Side-chain swaps in a nanobody against an HPr domain-containing protein

The target is an HPr domain-containing protein from Eubacteriales.

Target sequence: MISVKIRIDSVDKVKKFSSIITKENLNCELVEGVYILDAKSIMGIFSLDLTKPIQLNIHSDDKEILNKLQDFIVNE

Starting nanobody, numbered sequentially along the chain rather than by an antibody scheme: QLQLVESGGGLVQAGGSMRLSCAASGSISGYLYGWHRQAPGKQRELVAAILDTRPLTDDSVKGRFTISRDNTKNTVYLQMNSLKVEDTAVYYCARLTWDSNEPNYWGQGTQVTVSS

Predicted structure:
Amino acid sequence: MISVKIRIDSVDKVKKFSSIITKENLNCELVEGVYILDAKSIMGIFSLDLTKPIQLNIHSDDKEILNKLQDFIVNE
Amino acid sequence: QLQLVESGGGLVQAGGSMRLSCAASGSISGYLYGWHRQAPGKQRELVAAILDTRPLTDDSVKGRFTISRDNTKNTVYLQMNSLKVEDTAVYYCARLTWDSNEPNYWGQGTQVTVSS
Repeated sequence: MISVKIRIDSVDKVKKFSSIITKENLNCELVEGVYILDAKSIMGIFSLDLTKPIQLNIHSDDKEILNKLQDFIVNE
Repeated sequence: QLQLVESGGGLVQAGGSMRLSCAASGSISGYLYGWHRQAPGKQRELVAAILDTRPLTDDSVKGRFTISRDNTKNTVYLQMNSLKVEDTAVYYCARLTWDSNEPNYWGQGTQVTVSS
């Protein structure tokens, strides 16, 4: 499992992120406190506080997926 | 069956402001609402969305457009400031449901024309 923090604080970023997650058929989740949400759910994404970095858990060992998500990844 | 009716479009000079309204025939609370636009020859694109009190805008309109809602009037608004000619489009109100990532309900659209 790969864990990174992302920032998706505009509708363009949400659309691009969602497109990548869906196109690559990624098994991943967004974490906000105790809440764990399927990253493919647009309604789930908009229920989060998108003004802050959000934890993304990717259930894959393929680190090449990080290159496709690099525009969203932030360093804490 | 939910009905969405847009209003407030028209002709405005560049640099001007305009407020769009989307009246829903039922409660809007708990649903994601968005304003999309379609310029001539282009695909329809989402420019702003709101879930309850959480608005989000496209980077191309950030700082100029504000999406808001009034649950007592079942109405979603788009305040457009500092309008540019490239903002010229038909603007559509839409609702996404919890069981779909695509909008299921669309209004008929309202034309916004920004002249220089």

Every structure and every change in binding described here is a computed prediction, not a measurement.

Introduced into the starting nanobody, which is the first baseline, L56→H + T97→V produces a predicted loss in binding. Binder L56, in CDR2, lies against target D9, S10, V11 and F46, while binder T97, in CDR3, only grazes target M43. The variant cannot be placed reliably on the target, so its contacts are unknown. A polar histidine plausibly suits that partly greasy patch less well than leucine, although the two swaps are not separated. Neither is kept.

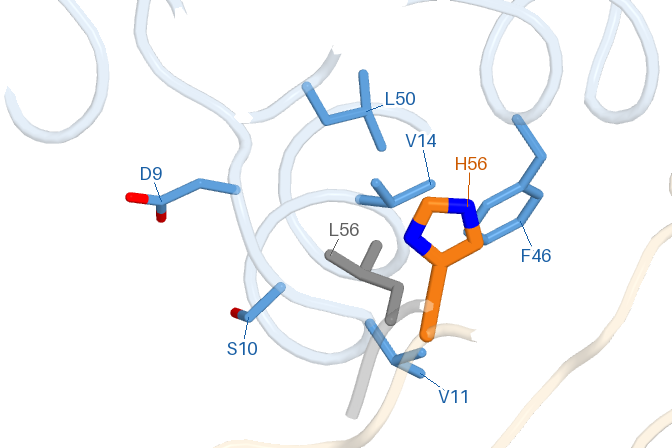
L56→H, with the old side chain in gray, the new one in orange, and target D9, S10, V11, V14, F46 and L50 in blue. Throughout, dashed lines are the polar contacts of just the one model drawn; the text counts only contacts that most of the models share.

Variant R54→A + N101→A has lower predicted affinity than the baseline. Binder R54 hydrogen-bonds to the backbone of target S47 and L48, and binder N101 to the backbone of target K40 and I42. Alanine's methyl group can make no such bonds, which may explain why no dependable binding arrangement emerges. The baseline stands.

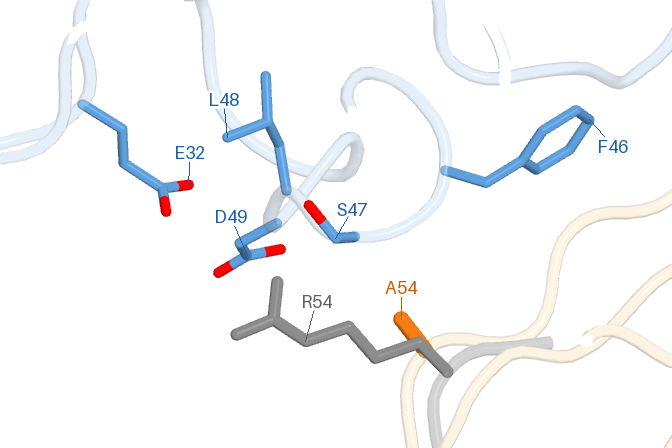
R54→A beside target E32, F46, S47, L48 and D49.

Grafting R54→S + T57→L onto the baseline is predicted to loosen its grip, and the variant is dropped. Its position on the target is again uncertain. Binder T57 bonds to target V11 backbone to backbone, which leucine could also do in principle. Suspicion therefore leans toward the serine, which lacks arginine's reach.

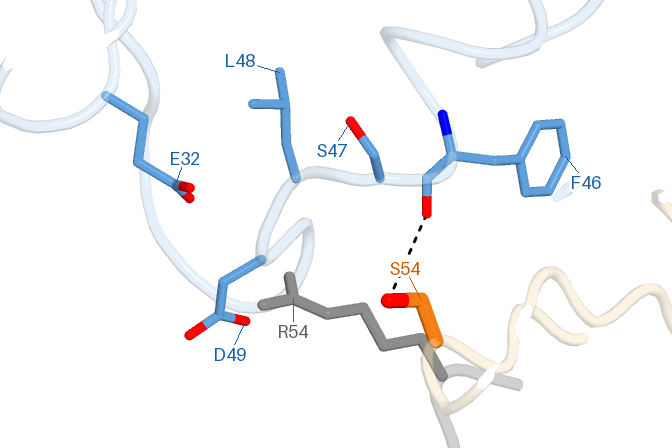
R54→S beside target E32, F46, S47, L48 and D49.

The computed outcome of A49→L + S100→M is a loss of binding. Binder A49 sits against target F46, and binder S100 just brushes target M43. Leucine may crowd a space that fits alanine, but with two swaps and no trustworthy model of the complex, this is a guess. Both are discarded.

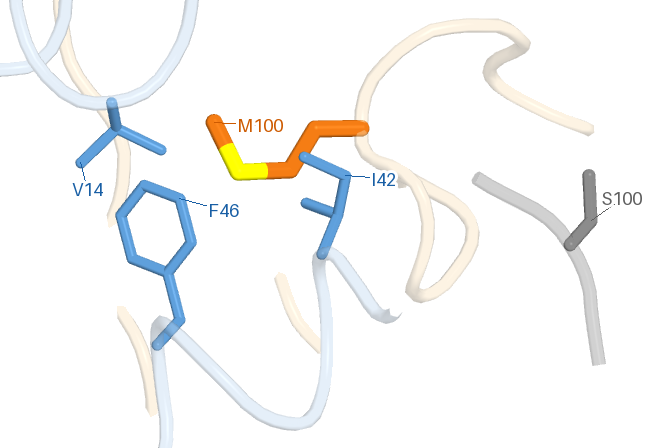
S100→M, with the variant laid onto the earlier design's pose, near target V14, I42 and F46.

Applied to this binder, L32→I + D58→H is predicted to be roughly neutral. In CDR1, isoleucine meets target M43 and F46 just as leucine does. Histidine at binder position 58 removes a negative charge near target D12 and rests against both V11 and D12. Elsewhere, binder D59 gains a backbone hydrogen bond to target D12, while binder L96 loses target I42. Gains and losses may cancel, and the baseline is unchanged.

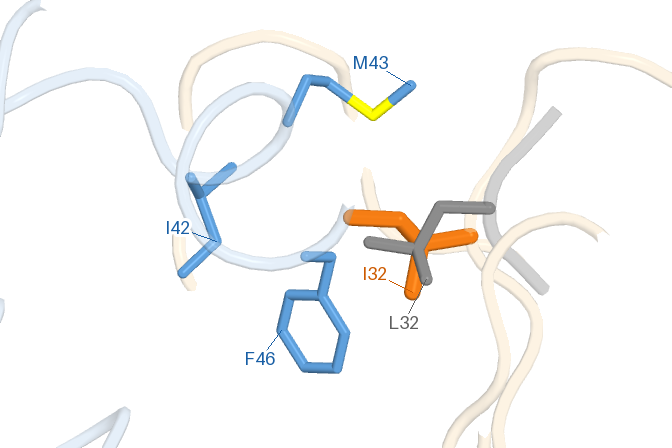
L32→I with target I42, M43 and F46.

Set against the baseline, the T57→Y + W98→E variant is predicted to bind tighter. Tyrosine keeps the backbone hydrogen bond to target V11. Binder W98 leans on target M43, whereas the glutamate finds no lasting partner. Binder D59 also no longer sits close to target D12, which might ease repulsion, but the contacts offer no clear explanation. Both swaps enter the baseline.

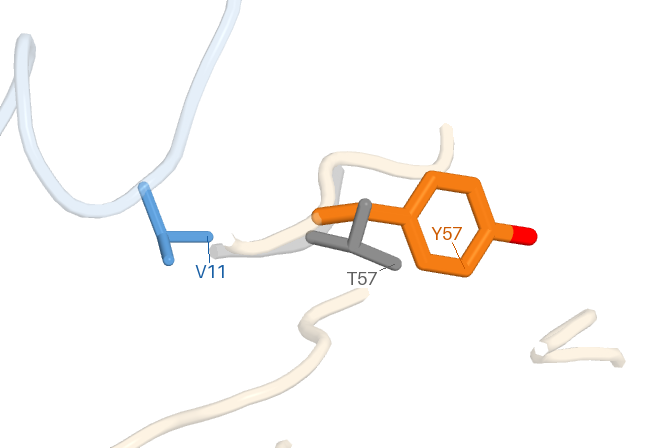
T57→Y next to target V11.

Introduced into this new baseline, L56→S + Y57→M produces a modelled loss in binding. Binder L56 now spans target D9, S10, V11, V14, F46 and L50, and serine retains only F46. Methionine preserves the backbone bond to target V11, so the missing leucine bulk is the likelier cause. The pair is set aside.

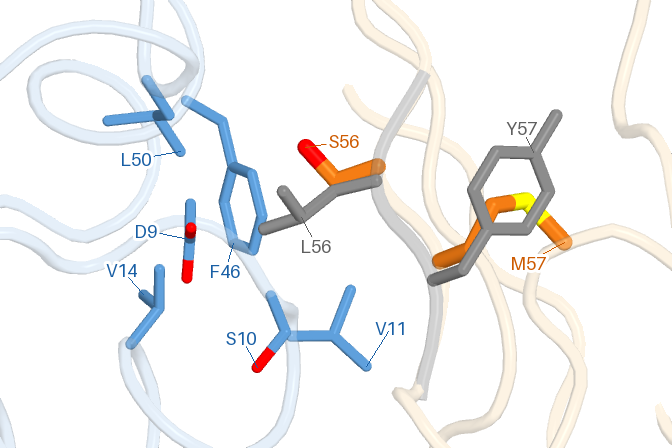
L56→S + Y57→M among target D9, S10, V11, V14, F46 and L50.

Variant L32→W + L51→I has far lower predicted affinity than the baseline and is not kept. Both binder leucines touch target F46, with L32 also reaching target M43 and L51 target S47. The variant settles into no convincing position. Tryptophan may be too large here, and isoleucine, which branches closer to the backbone, may be the wrong shape.

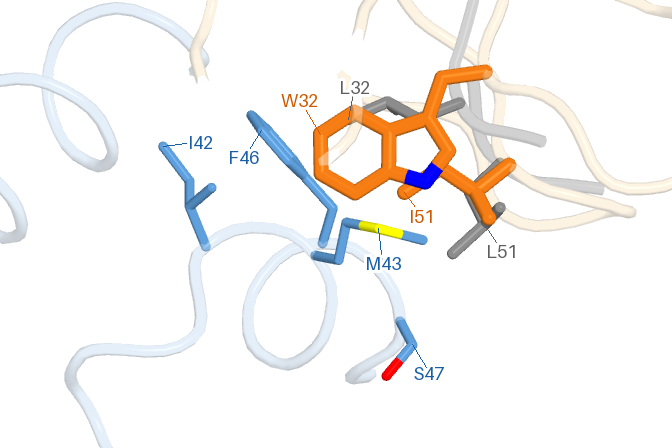
L32→W + L51→I with target I42, M43, F46 and S47.

Grafting T97→G onto the baseline improves its predicted grip. The threonine only skims target M43, and glycine makes no persistent contact, so the benefit is probably indirect. Glycine allows backbone angles that other residues resist and may let the loops settle differently. Binder L51 does gain target M43, although binder D59 returns to the vicinity of the like-charged target D12. G97 joins the baseline.

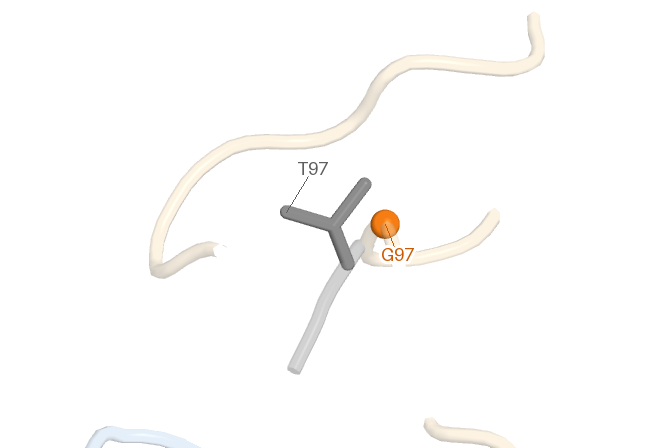
T97→G, with no target residue close enough to be drawn.

The expected outcome of L96→F is no real change in binding. Binder L96 contacts target I42 and M43, while phenylalanine meets only I42, and binder D58 loses its contact with target V11. The position seems to tolerate a ring without profiting from it, so leucine stays.

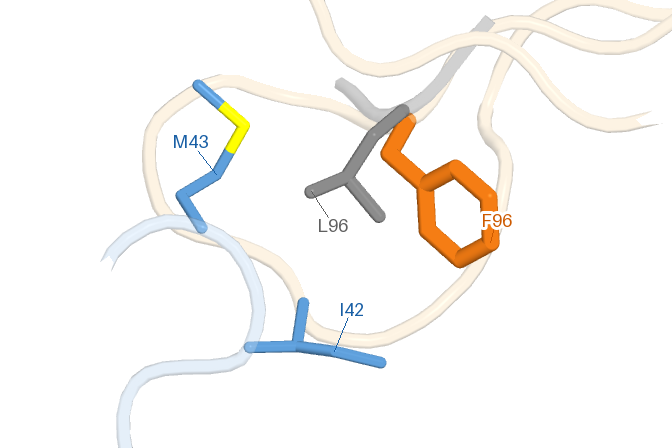
L96→F beside target I42 and M43.

Applied to the baseline, R54→I is predicted to be strongly detrimental. Binder R54 here lies along target D49, an acidic neighbor that should suit a positive side chain. Isoleucine makes only glancing contact with target F46, S47 and L48, and binder D58 comes away from target V11. This single swap shows that the arginine matters in the model, probably for its length and polar tip, and it is retained.

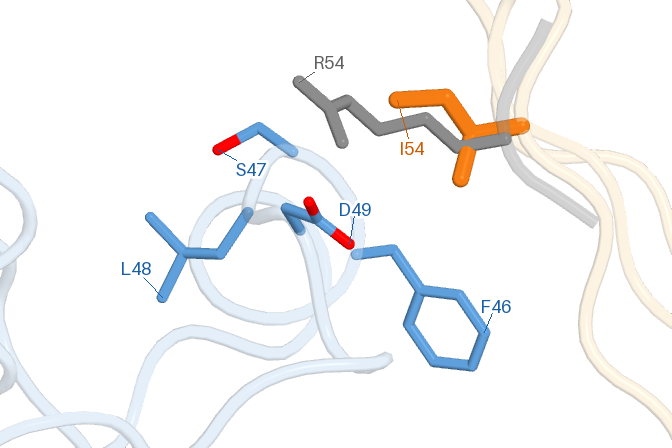
R54→I with target F46, S47, L48 and D49.

Compared with the baseline, the L32→M + N101→V variant is predicted to bind more weakly. Methionine keeps target M43 and F46 and adds I42. Valine touches target K15 and I42 but gives up the asparagine's hydrogen bonds to the target backbone, and binder L96 loses target I42. The new nonpolar contacts may be too modest to repay those losses. Neither swap is carried forward.

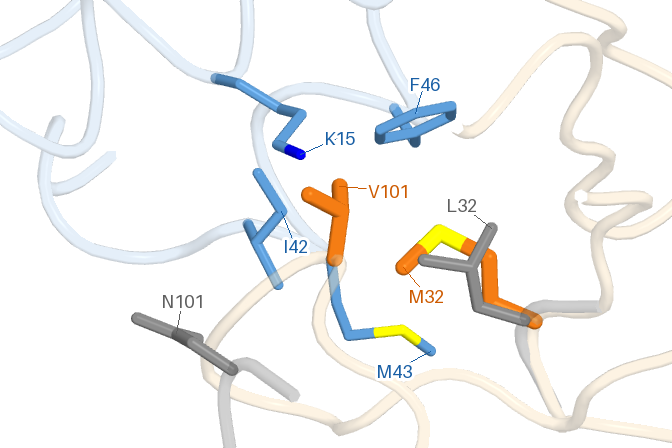
L32→M + N101→V, with the old binder laid onto the new pose, near target K15, I42, M43 and F46.

Introduced into the baseline, L32→I + L51→F produces a large predicted loss in binding and is rejected. Both positions keep their target partners: M43 and F46 for binder residue 32, and M43, F46 and S47 for residue 51. Farther away, binder D58 loses target V11 and binder L96 loses target I42. Since L32→I belongs to a neutral pair above, the phenylalanine is the stronger suspect, perhaps because its rigid ring distorts the fit.

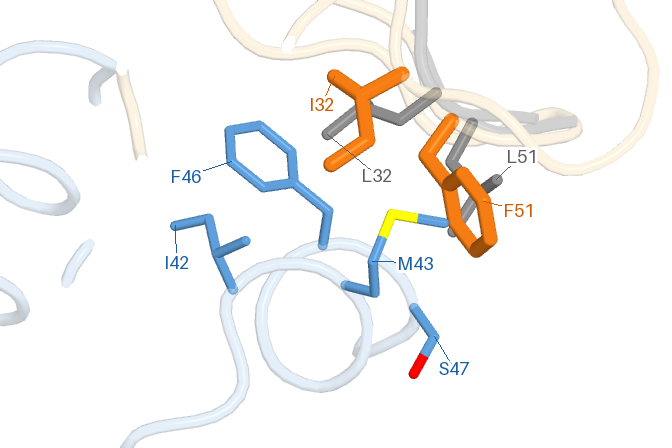
L32→I + L51→F with target I42, M43, F46 and S47.

Variant E98→L + N101→M has higher predicted affinity than the baseline. Leucine lightly touches target I42 and M43, where glutamate has no stable contact. Methionine, like valine before it, forfeits the hydrogen bonds to target K40 and I42, but its longer, flexible chain extends across target V14, K15, I42 and F46. Binder K62 also gains a salt bridge to target D9, while some contacts lapse, including binder L32 with target M43 and binder L51 with target S47. Broader hydrophobic burial plausibly outweighs the lost bonds, though neither swap is tested alone. The pair becomes part of the baseline.

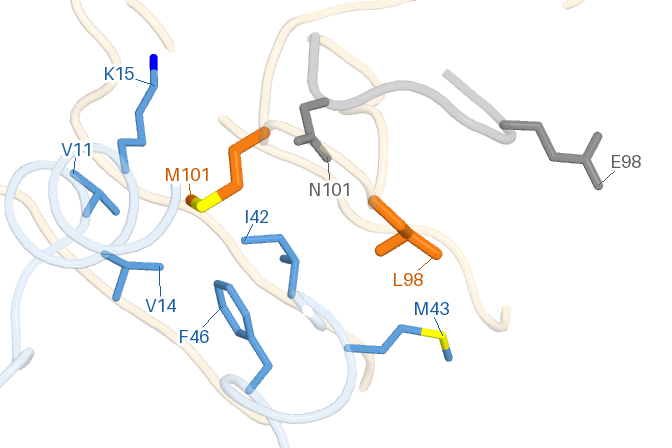
E98→L + N101→M, with the old binder laid onto the new pose, among target V11, V14, K15, I42, M43 and F46.

Grafting D58→S onto the baseline leaves its predicted grip about the same. Aspartate and serine alike only graze target V11 and D12. Removing a negative charge near an acidic residue seems to gain little when the contact is so marginal, and binder D58 remains.

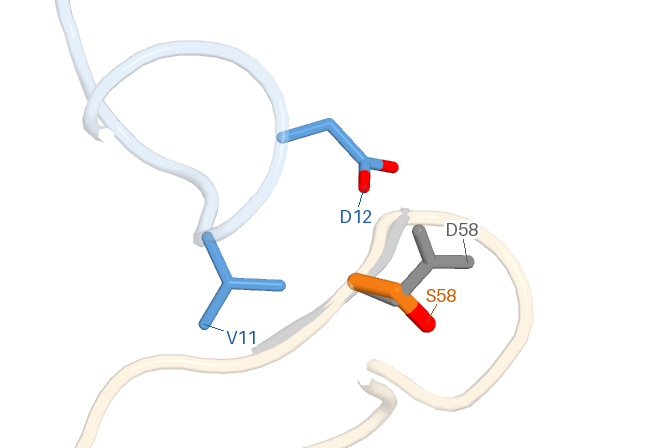
D58→S near target V11 and D12.

The modelled outcome of L32→F is a loss of binding. Binder L32 rests on target F46. Phenylalanine keeps that contact and adds target I42, and binder M101 gains target V11. These extra contacts do not explain the result, though the ring may crowd its neighbors. The baseline keeps leucine.

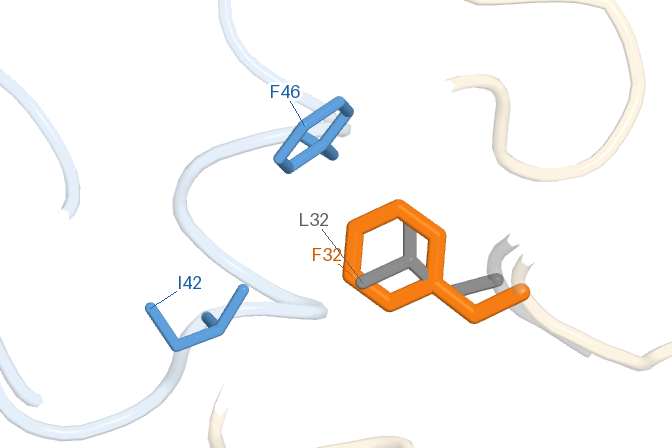
L32→F beside target I42 and F46.

Applied to the baseline, L56→Q + D58→Y is predicted to be highly detrimental, and no reliable complex emerges. Glutamine puts a polar amide where binder L56 covers target V11, V14, F46 and L50, and tyrosine adds bulk where binder D58 hardly reaches target V11 and D12. The result agrees with the other losses involving position 56, but tyrosine may share the blame. Both swaps are dropped.

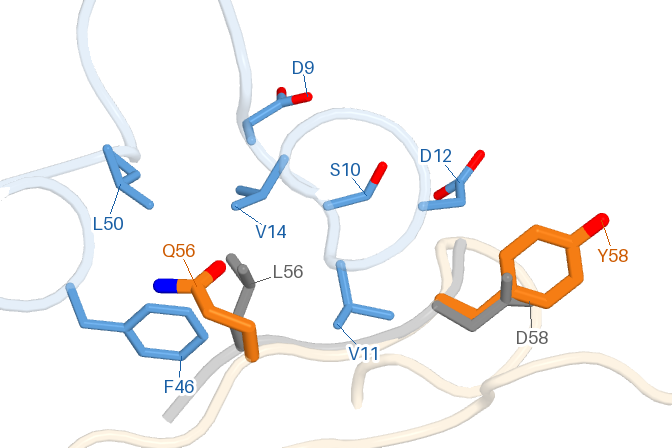
L56→Q + D58→Y among target D9, S10, V11, D12, V14, F46 and L50.

The best design overall is the baseline formed by E98→L + N101→M. It differs from the start by T57→Y + T97→G + W98→L + N101→M and is predicted to bind far better, with a confidently modelled interface.

Final sequence: QLQLVESGGGLVQAGGSMRLSCAASGSISGYLYGWHRQAPGKQRELVAAILDTRPLYDDSVKGRFTISRDNTKNTVYLQMNSLKVEDTAVYYCARLGLDSMEPNYWGQGTQVTVSS

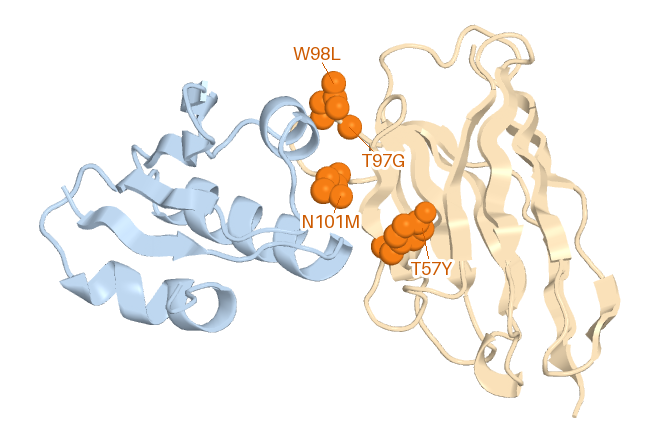
The whole final complex, with the target in pale blue, the binder in pale orange and the side chains that differ from the start as orange spheres.

The predictions favor a binder that covers the hydrophobic patch around target F46, including V11, V14, I42 and M43, with flexible nonpolar side chains. Leucine is preferred at binder positions 32, 51 and 56, with L56 reaching most widely. At binder position 101, the long methionine, tried together with L98, fares well, whereas pairs carrying alanine or valine there fare poorly.

Around this core, the predictions favor arginine at binder position 54 and glycine at 97, even though the glycine holds no steady contact with the target. The final model also has a backbone hydrogen bond from binder Y57 to target V11, and salt bridges from binder K62 to target D9 and from binder E102 to target K15. Binder positions 58 and 96 show some tolerance.

The swaps to avoid are polar residues at binder position 56, shorter uncharged ones at 54, and aromatic rings at 32 or 51, bearing in mind that the evidence at 51 and 56 comes only from paired swaps. Touching more of the target does not by itself improve predicted binding, and the shape of each side chain appears to matter too.